Side-chain replacements in a minibinder against a DUF6970 protein

The target was a DUF6970 domain-containing protein from Bacteroidota.

Target sequence: MKSVYLFLTLVSLAMLTSCKKEKVRVTPDCIWTKITAFDSTYNCAEAKVDKYLFQGETVYVFDPGVCSQADMTSEVINQNCETLGYLGGLIGNTTINGENFSSAQFQETIWHK

Starting minibinder: DPRRRILRFLMRQIYESFKDGPFDAEEALREVEAAFEAAGLDREQREEFLRLADAQFEQDYPAIEHQEGPEVAERFRAGYEAFRELYERALAQ

Computed backbone of the complex, before any changes:
């Protein structure tokens, strides 16, 4: 009797810890491919790629930095490497998928030059 | 860097032509050249401006196409190409 209760308790704890270990969100390979191309294109020490949570999904903002000579755009790409839109630039856009990108939650800088 | 202001002026003139009327590449070239003279840019800096302009166009074009559609993007491309051809000719003198 006592061993059964201890066993059930240990199994339950193990199941809870297993649930906590699920899914580390990793940066897709296609984003790294785009970062490589981005790095070869922009020669600005401030260039970076930031990861955000936006509209319930992970998105990546490719920021060429402020070393550029004119209005610069930041491309916003989803985790399937599909372009959602462009921020700033000549248009001065602040909206992606019909929502102001100011609502996006910054997660981390995944690459910088 | 005065080239940043000159480049911004140029690209905005080309872009806004979709609503403001046909882009006049010859007038734009005269205004850019006047701005170069006022800023005291030498030939090397003027040659580098072309490289900077090409890089800026390559960044602006896909954003305009995505946000404004292919007709506006084509007008922007055509306007830039018209200016670029005139500018290259002016540099060759």
């Amino acid at each position: 009797m006592k061993s059964v209760y201890l066993f059930l308790t240990l199994v339950s704890l193990a199941m809870l810890t297993s649930c906590k270990k699920e899914k580390v969100r990793v940066t897709p390979d296609c984003i790294w491919t785009k970062i490589t191309a981005f790095d070869s294109t922009y020669n600005c020490a401030e260039a970076k790629v930031d990861k955000y949570l936006f509209q319930g999904e992970t998105v990546y903002v490719f920021d060429p930095g402020v070393c550029s000579q004119a209005d610069m755009t930041s491309e916003v790409i989803n985790q399937n490497c599909e372009t959602l839109g462009y921020l700033g630039g000549l248009i001065g856009n602040t909206t992606i998928n019909g929502e102001n990108f100011s609502s996006a939650q910054f997660q981390e800088t995944i690459w910088h030059k | 860097d005065p080239r940043r202001r000159i480049l911004r002026f140029l690209m905005r003139q080309i872009y806004e032509s979709f609503k403001d009327g046909p882009f006049d590449a010859e007038e734009a070239l005269r205004e850019v050249e006047a701005a170069f003279e006022a800023a005291g840019l030498d030939r090397e800096q003027r040659e580098e401006f072309l490289r900077l302009a090409d890089a800026q166009f390559e960044q602006d074009y896909p954003a305009i196409e995505h946000q404004e559609g292919p007709e506006v993007a084509e007008r922007f491309r055509a306007g830039y190409e018209a200016f670029r051809e005139l500018y290259e000719r002016a540099l060759a003198q």

All structures and outcomes were computed, with each replacement judged from a predicted complex and nothing measured.

The first round made E68R in the binder's third helix, where the glutamate had no steady contact with the target. For this replacement, predicted binding was far lower, and the starting design remained the running best. The variant could not be placed on the target with confidence. The contacts did not explain why reversing this charge mattered so much.

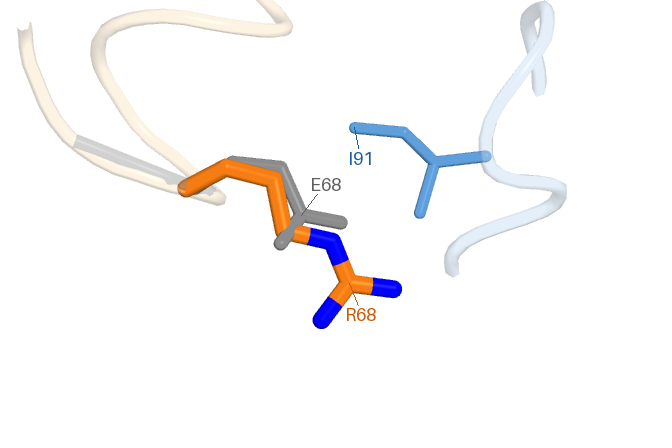
E68R, laid onto the earlier design's pose near target I91, with the old side chain gray, the new one orange and target residues blue. In every panel, a dashed line is a polar contact in that particular model; the text goes by what most predictions agree on, which may be fewer bonds.

The next round made Q56I+D60G+Q67M in the same helix. Binder Q56 had rested on target A70 and hydrogen-bonded to the backbone of target D71, while binder D60 and Q67 touched target L90 and I91, respectively. If these replacements were made, the model indicated, binding would be compromised, and they were dropped. I56 met target A70 and M72, and M67 met target I91 and N93, but G60 lost touch with the target. Glycine, which offers no side chain and tends to loosen helices, was a plausible but unisolated cause.

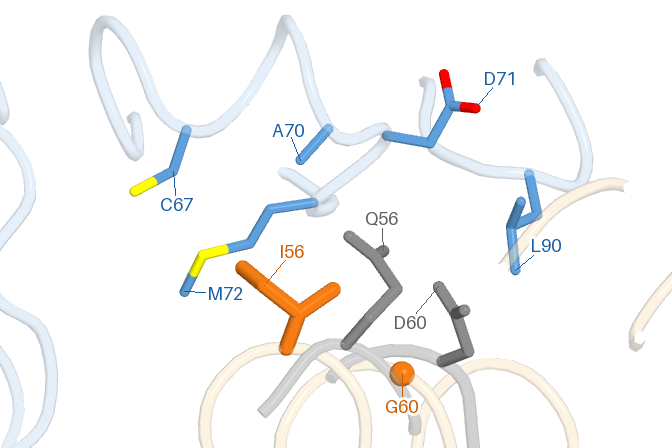
Q56I and D60G with target A70, D71, M72 and L90.

H66S+Q67Y altered binder residues that had leaned on target Y86, in a strand, and I91, in a loop. Per the model, the pair lowered affinity sharply, and it was discarded. No reliable binding arrangement emerged. Serine may have been too short to reach the target's ring, or tyrosine too bulky beside the loop.

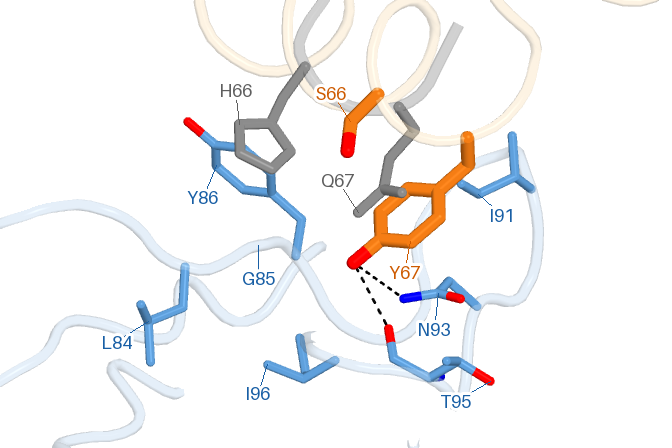
H66S and Q67Y with target Y86, I91 and N93.

The binder was next changed by Y15I+L52T+Q56N. Its Y15, in the first helix, had touched target I91, while its L52 and Q56 lay along target Q69 to D71. What followed was a predicted impairment of binding, so the starting design stood. The position of the variant on the target was uncertain. All three side chains had become smaller, which may have thinned the packing on both patches.

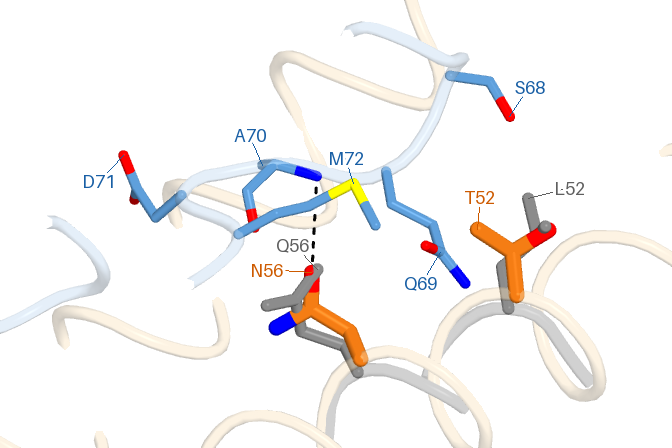
L52T and Q56N with target Q69, A70, D71 and M72.

D60N exchanged an acid for an amide at a binder position lying against target L90. This variant was predicted to bind far more tightly and became the running best. N60 kept that contact and hydrogen-bonded to the backbones of target D71 and L90, while binder R4 and R8 came onto target A70. Asparagine has almost the shape of aspartate but can donate hydrogen bonds to backbone carbonyls. It probably gained by bridging two target loops and by removing a negative charge near the acidic D71.

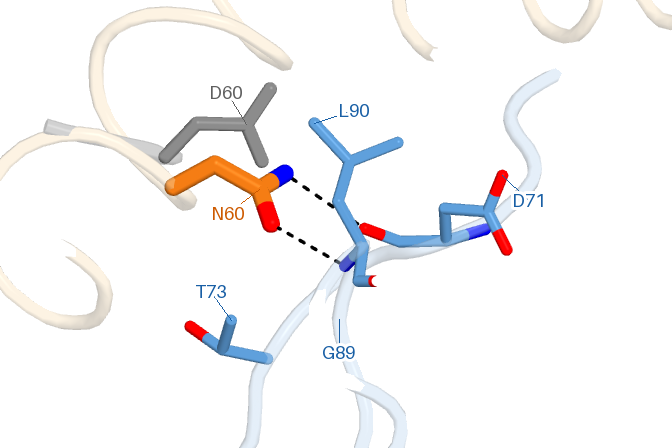
D60N with target D71, T73, G89 and L90.

Y15S removed a binder ring that now covered both L90 and I91 of the target. For this replacement, computed binding was lower, and the tyrosine stayed. S15 made no lasting contact, and binder Q59 lost hydrogen bonds to target Y42 and T73. A small polar side chain was probably a poor cover for this hydrophobic pair.

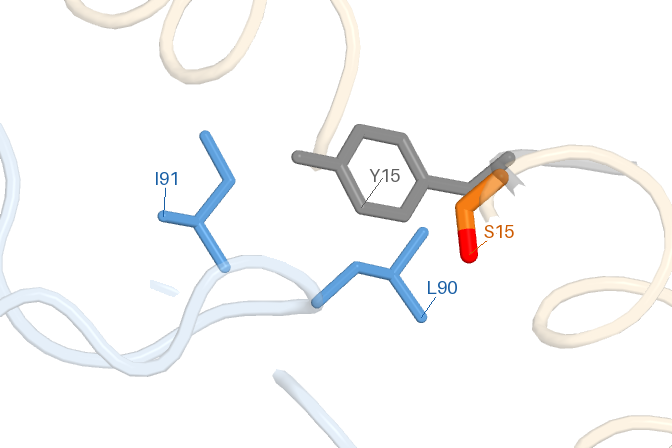
Y15S with target L90 and I91.

A63E lengthened a third-helix residue of the binder whose methyl group had sat against target Y86. With this replacement, binding was expected to be compromised, and it was not kept. E63 reached target T73, Y86, G89 and I91 and hydrogen-bonded to the backbone of target L90, but binder N60 lost its own bond to that backbone. The glutamate probably crowded a snug site and paid a price for burying its charge, despite touching more of the target.

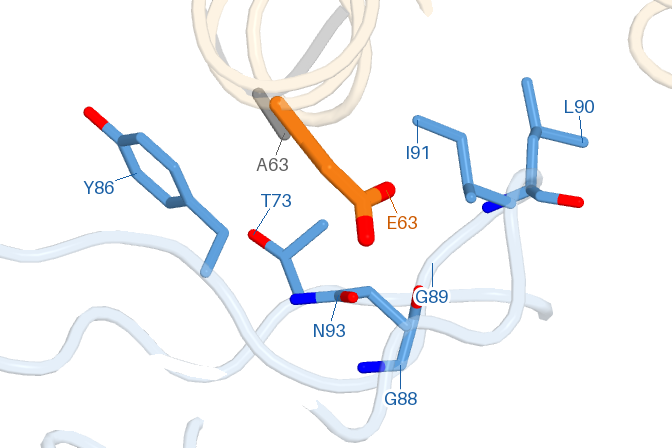
A63E with target T73, Y86, G89, L90 and I91.

R4L+Q59L+Y15V put aliphatic side chains on the binder's first and third helices. Binder R4 had lain along target C67 to A70, and Y15 on target L90 and I91. Binder Q59 had touched target M72 and hydrogen-bonded to target Y42 and T73. Per the model, the set greatly lowered affinity and was dropped. L4 retained only target S68, V15 only L90 and L59 only M72. Binder I64 and E68 also left target I91. Lost polar bonds at 59 and the uncovering of I91 could both have contributed.

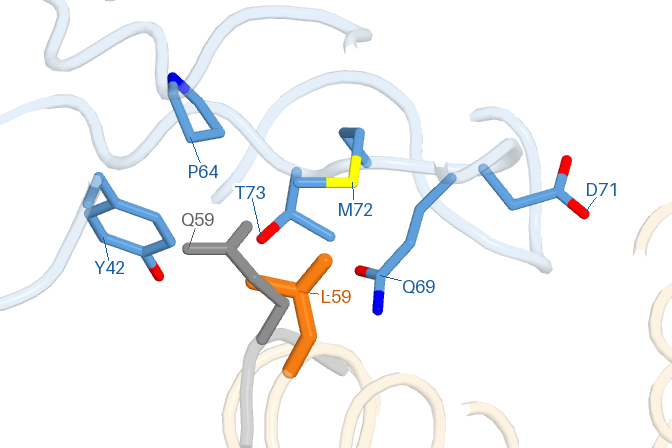
Q59L with target Y42, M72 and T73.

The binder was then changed by A63F+Q67W. Its A63 had touched target Y86, and its Q67 had hydrogen-bonded to that residue's backbone while resting on target I91 and N93. A severe impairment of binding was predicted, and the running best was unchanged. The model found no convincing placement. Two large rings a helical turn apart may simply not have fitted.

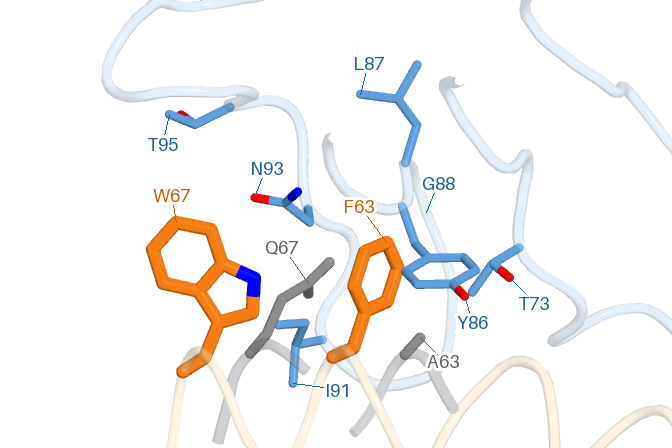
A63F and Q67W with target Y86, I91 and N93.

L7R+A63K+F76L involved all of a different kind of change: two added charges and a lost ring. Binder L7 had no steady target contact, A63 touched target Y86, and F76, in the fourth helix, touched target L90. The variant was predicted to bind far less tightly and was discarded. It lacked a dependable pose. Crowding at 63 would agree with the earlier rounds, although the other replacements could equally have been responsible.

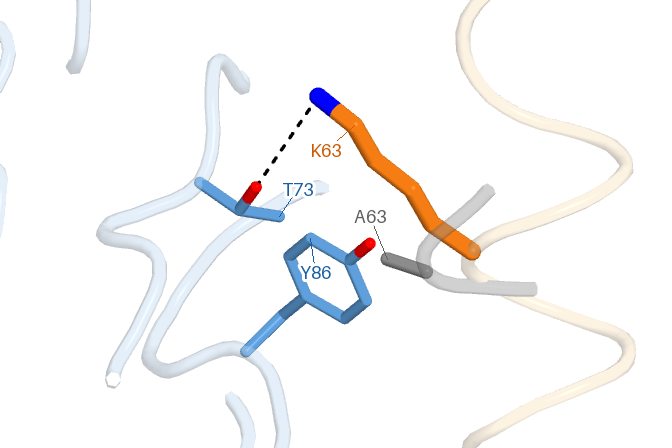
A63K with target T73 and Y86.

Q56S+Q59Y replaced two glutamines on the binder's third helix. Q56 had touched target M72 and bonded to the backbone of target A70, and Q59 had lain among target Y42, M72 and T73. For this pair, predicted binding was far higher, and it joined D60N in the running best. S56 only grazed the target. Y59 reached target F38, T41 and P64, kept M72, and hydrogen-bonded to the backbone of target Y42, with its own backbone still bonded to target T73. Binder L52 and A55 also settled on target Y42. The ring probably filled a largely hydrophobic pocket while its hydroxyl found a polar partner, though serine may have helped by making room.

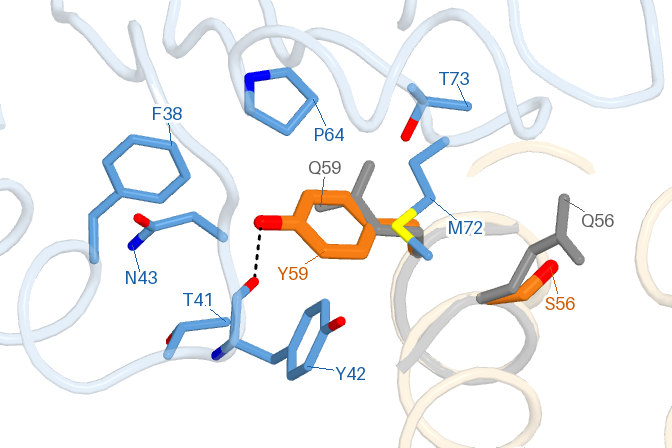
Q56S and Q59Y with target F38, T41, Y42, P64, M72 and T73.

A55I enlarged a binder residue touching target Y42 and M72. If it were made, the model suggested, binding would be essentially untouched, so alanine was retained. I55 added a contact with target A70, but binder R4 lost its hold on target Q69 and A70, and binder R12 lost its salt bridge to target D71. The gains and losses may have cancelled.

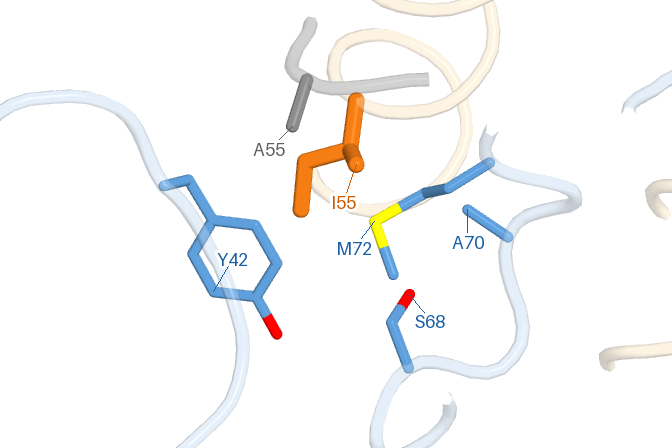
A55I with target Y42, A70 and M72.

R12K+Y15R+Y59H altered the binder's salt bridge to target D71, its cover over target L90 and I91, and its ring in the pocket by target F38. Per the model, the combination lowered affinity steeply, and it was not adopted. K12 and R15 only brushed the target. H59 touched target Y42 and M72 but fell short of F38, T41 and P64. Each position gave something up, so the loss may have been shared.

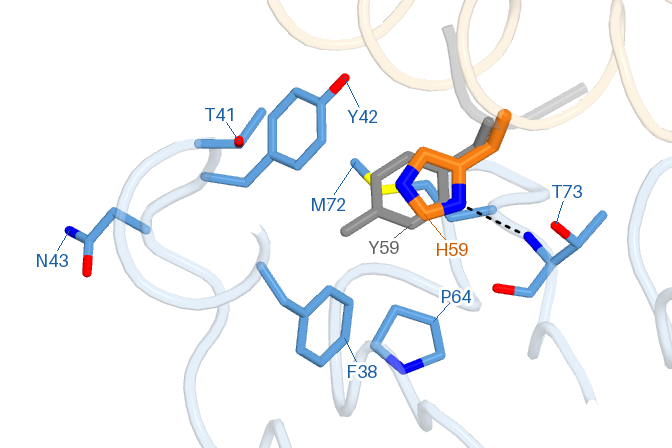
Y59H with target F38, T41, Y42, P64 and M72.

The binder was next changed by R3L+R4I+R75L. Of these arginines, only R4 had steadily engaged the target, hydrogen-bonding to its Q69 and touching its A70. What followed was a predicted enhancement of binding, and all three replacements entered the running best. I4 kept the A70 contact without the hydrogen bond, while L3 and L75 stayed clear of the target. Binder E68 regained target I91, and binder H66 lost a bond to the backbone of target L84. These small shifts did not explain the gain.

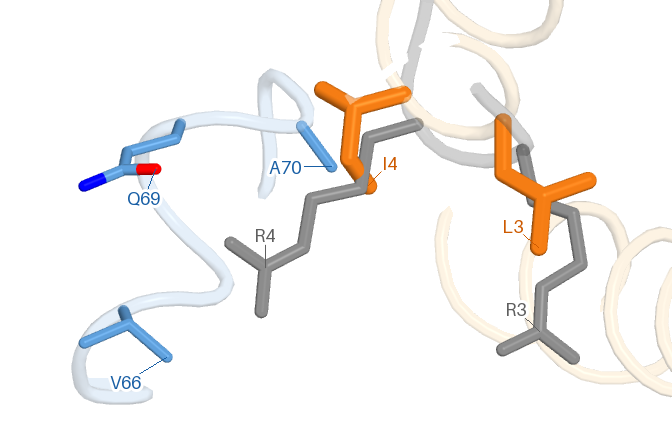
R3L and R4I with target V66, Q69 and A70.

Y59Q+N60Q replaced the binder's pocket-filling tyrosine and the asparagine bridging target D71 and L90. The variant was predicted to bind far less tightly than the running best and was set aside. Q59 bonded to target T73 but no longer reached F38, T41 or P64. Q60 touched target L90 without either backbone bond, and binder R8 lost its salt bridge to target D71. Besides the emptied pocket, glutamine's extra methylene had probably carried the amide at 60 out of position.

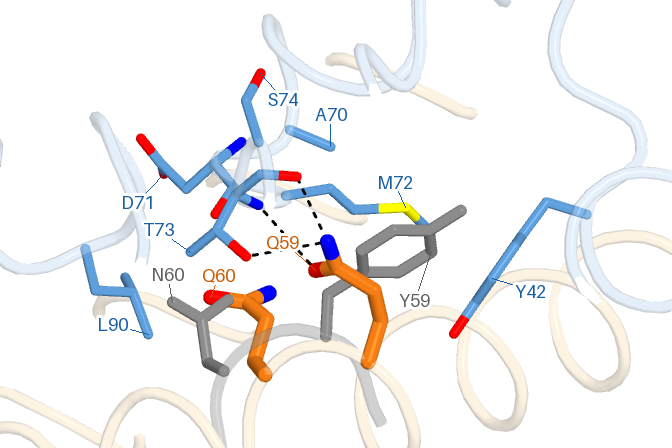
Y59Q and N60Q with target Y42, D71, M72, T73 and L90.

H66Y enlarged a binder ring resting on target Y86. For this replacement, computed binding was steady, and histidine was kept. Y66 stretched along target T83, L84, G85 and Y86 and hydrogen-bonded to the backbones of the first two. These contacts may have been worth little because, toward the edge of the interface, they merely replaced interactions with water.

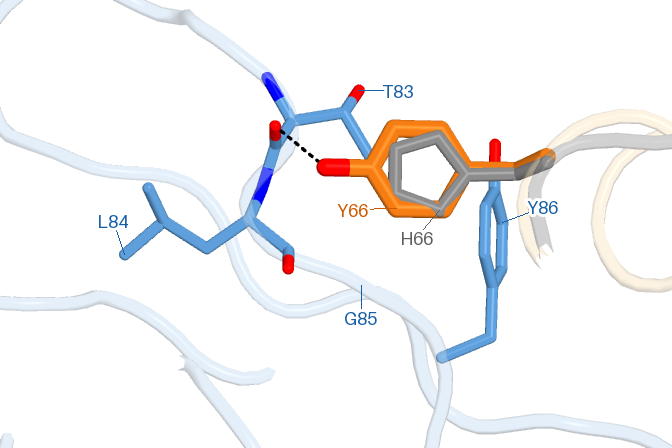
H66Y with target T83, L84, G85 and Y86.

A55L returned to the binder alanine facing target Y42 and M72. With leucine there, binding was expected to be compromised, and the running best stood. L55 touched the same target residues, but binder Y59 lost its hydrogen bond to the backbone of target Y42. Leucine branches farther from the main chain than the tolerated isoleucine, and it may have disturbed the tyrosine one turn away.

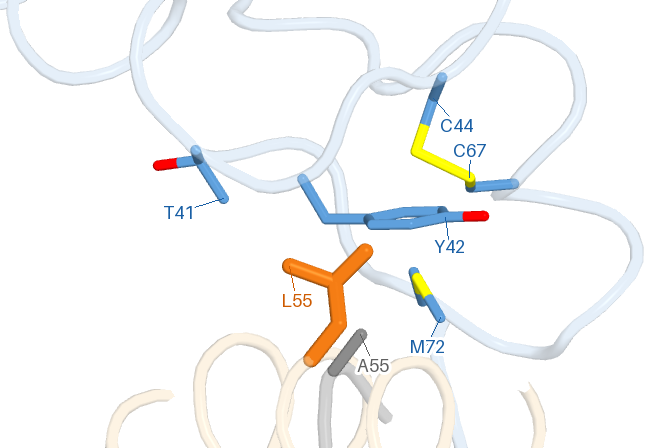
A55L with target T41, Y42 and M72.

Y59L+A63I+H66F changed the binder's tyrosine in the F38 pocket and two of its residues touching target Y86. Per the model, affinity fell greatly, and the set was dropped. L59 met target Y42 and M72 but not the rest of the pocket, I63 touched target Y86 and N93, and F66 made no stable contact. Binder Q67 also left target N93. Too little reach at 59 and too much bulk at 63 would both fit the earlier rounds.

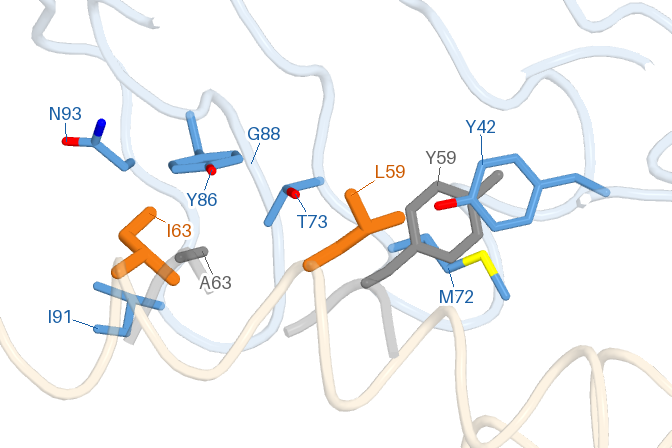
Y59L and A63I with target Y42, M72, Y86 and N93.

The binder was then changed by Y15F+A55Y+E68V. Its Y15 had covered target L90 and I91, its A55 touched target Y42 and M72, and its E68 touched target I91. A large impairment of binding was predicted, and none of the three was kept. F15 retained only target L90, V68 still met I91, and Y55 added T41. As with A55L, binder Y59 lost its bond to the target Y42 backbone, suggesting interference from position 55, although the other replacements were not cleared.

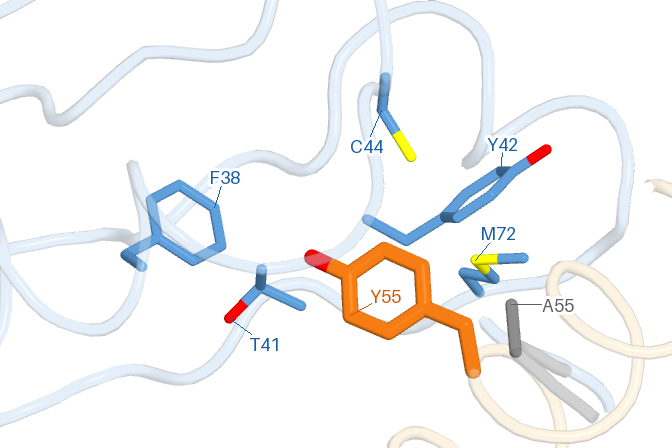
A55Y with target F38, T41, Y42 and M72.

The best design overall carried R3L+R4I+Q56S+Q59Y+D60N+R75L. Its modelled interface was confident, and it was predicted to bind far better than the starting design.

Final minibinder: DPLIRILRFLMRQIYESFKDGPFDAEEALREVEAAFEAAGLDREQREEFLRLADASFEYNYPAIEHQEGPEVAELFRAGYEAFRELYERALAQ

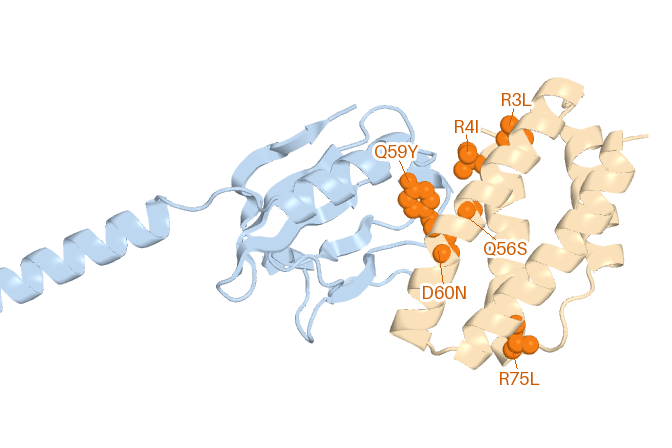
The whole final complex, with the target pale blue, the binder pale orange and side chains that differ from the start as orange spheres.

The predictions favored an interface centred on binder positions 59 and 60. Position 60 called for a short, neutral amide, asparagine, to bridge the backbones of target D71 and L90. Position 59 suited tyrosine, which spanned the pocket of target F38, T41, P64 and M72 and bonded to the Y42 backbone. It arrived together with serine at 56, and its shorter substitutes were tested only in combinations. Around this centre, the favored design covered target L90 and I91 with binder M11, Y15, F76 and the 64-to-68 stretch, with a large ring preferred to serine at 15. Binder R8 and R12 paired with target D71, and isoleucine sufficed at 4 against target A70.

The predictions also favored restraint. Alanine suited binder position 63 against target Y86, and at 55 isoleucine brought no gain while leucine was worse. Histidine and tyrosine served about equally at 66. The changes to avoid were an acid at 60, arginine at 68, bulk or charge at 63, and added contacts that came at the expense of the hydrogen bonds made by Y59 and N60.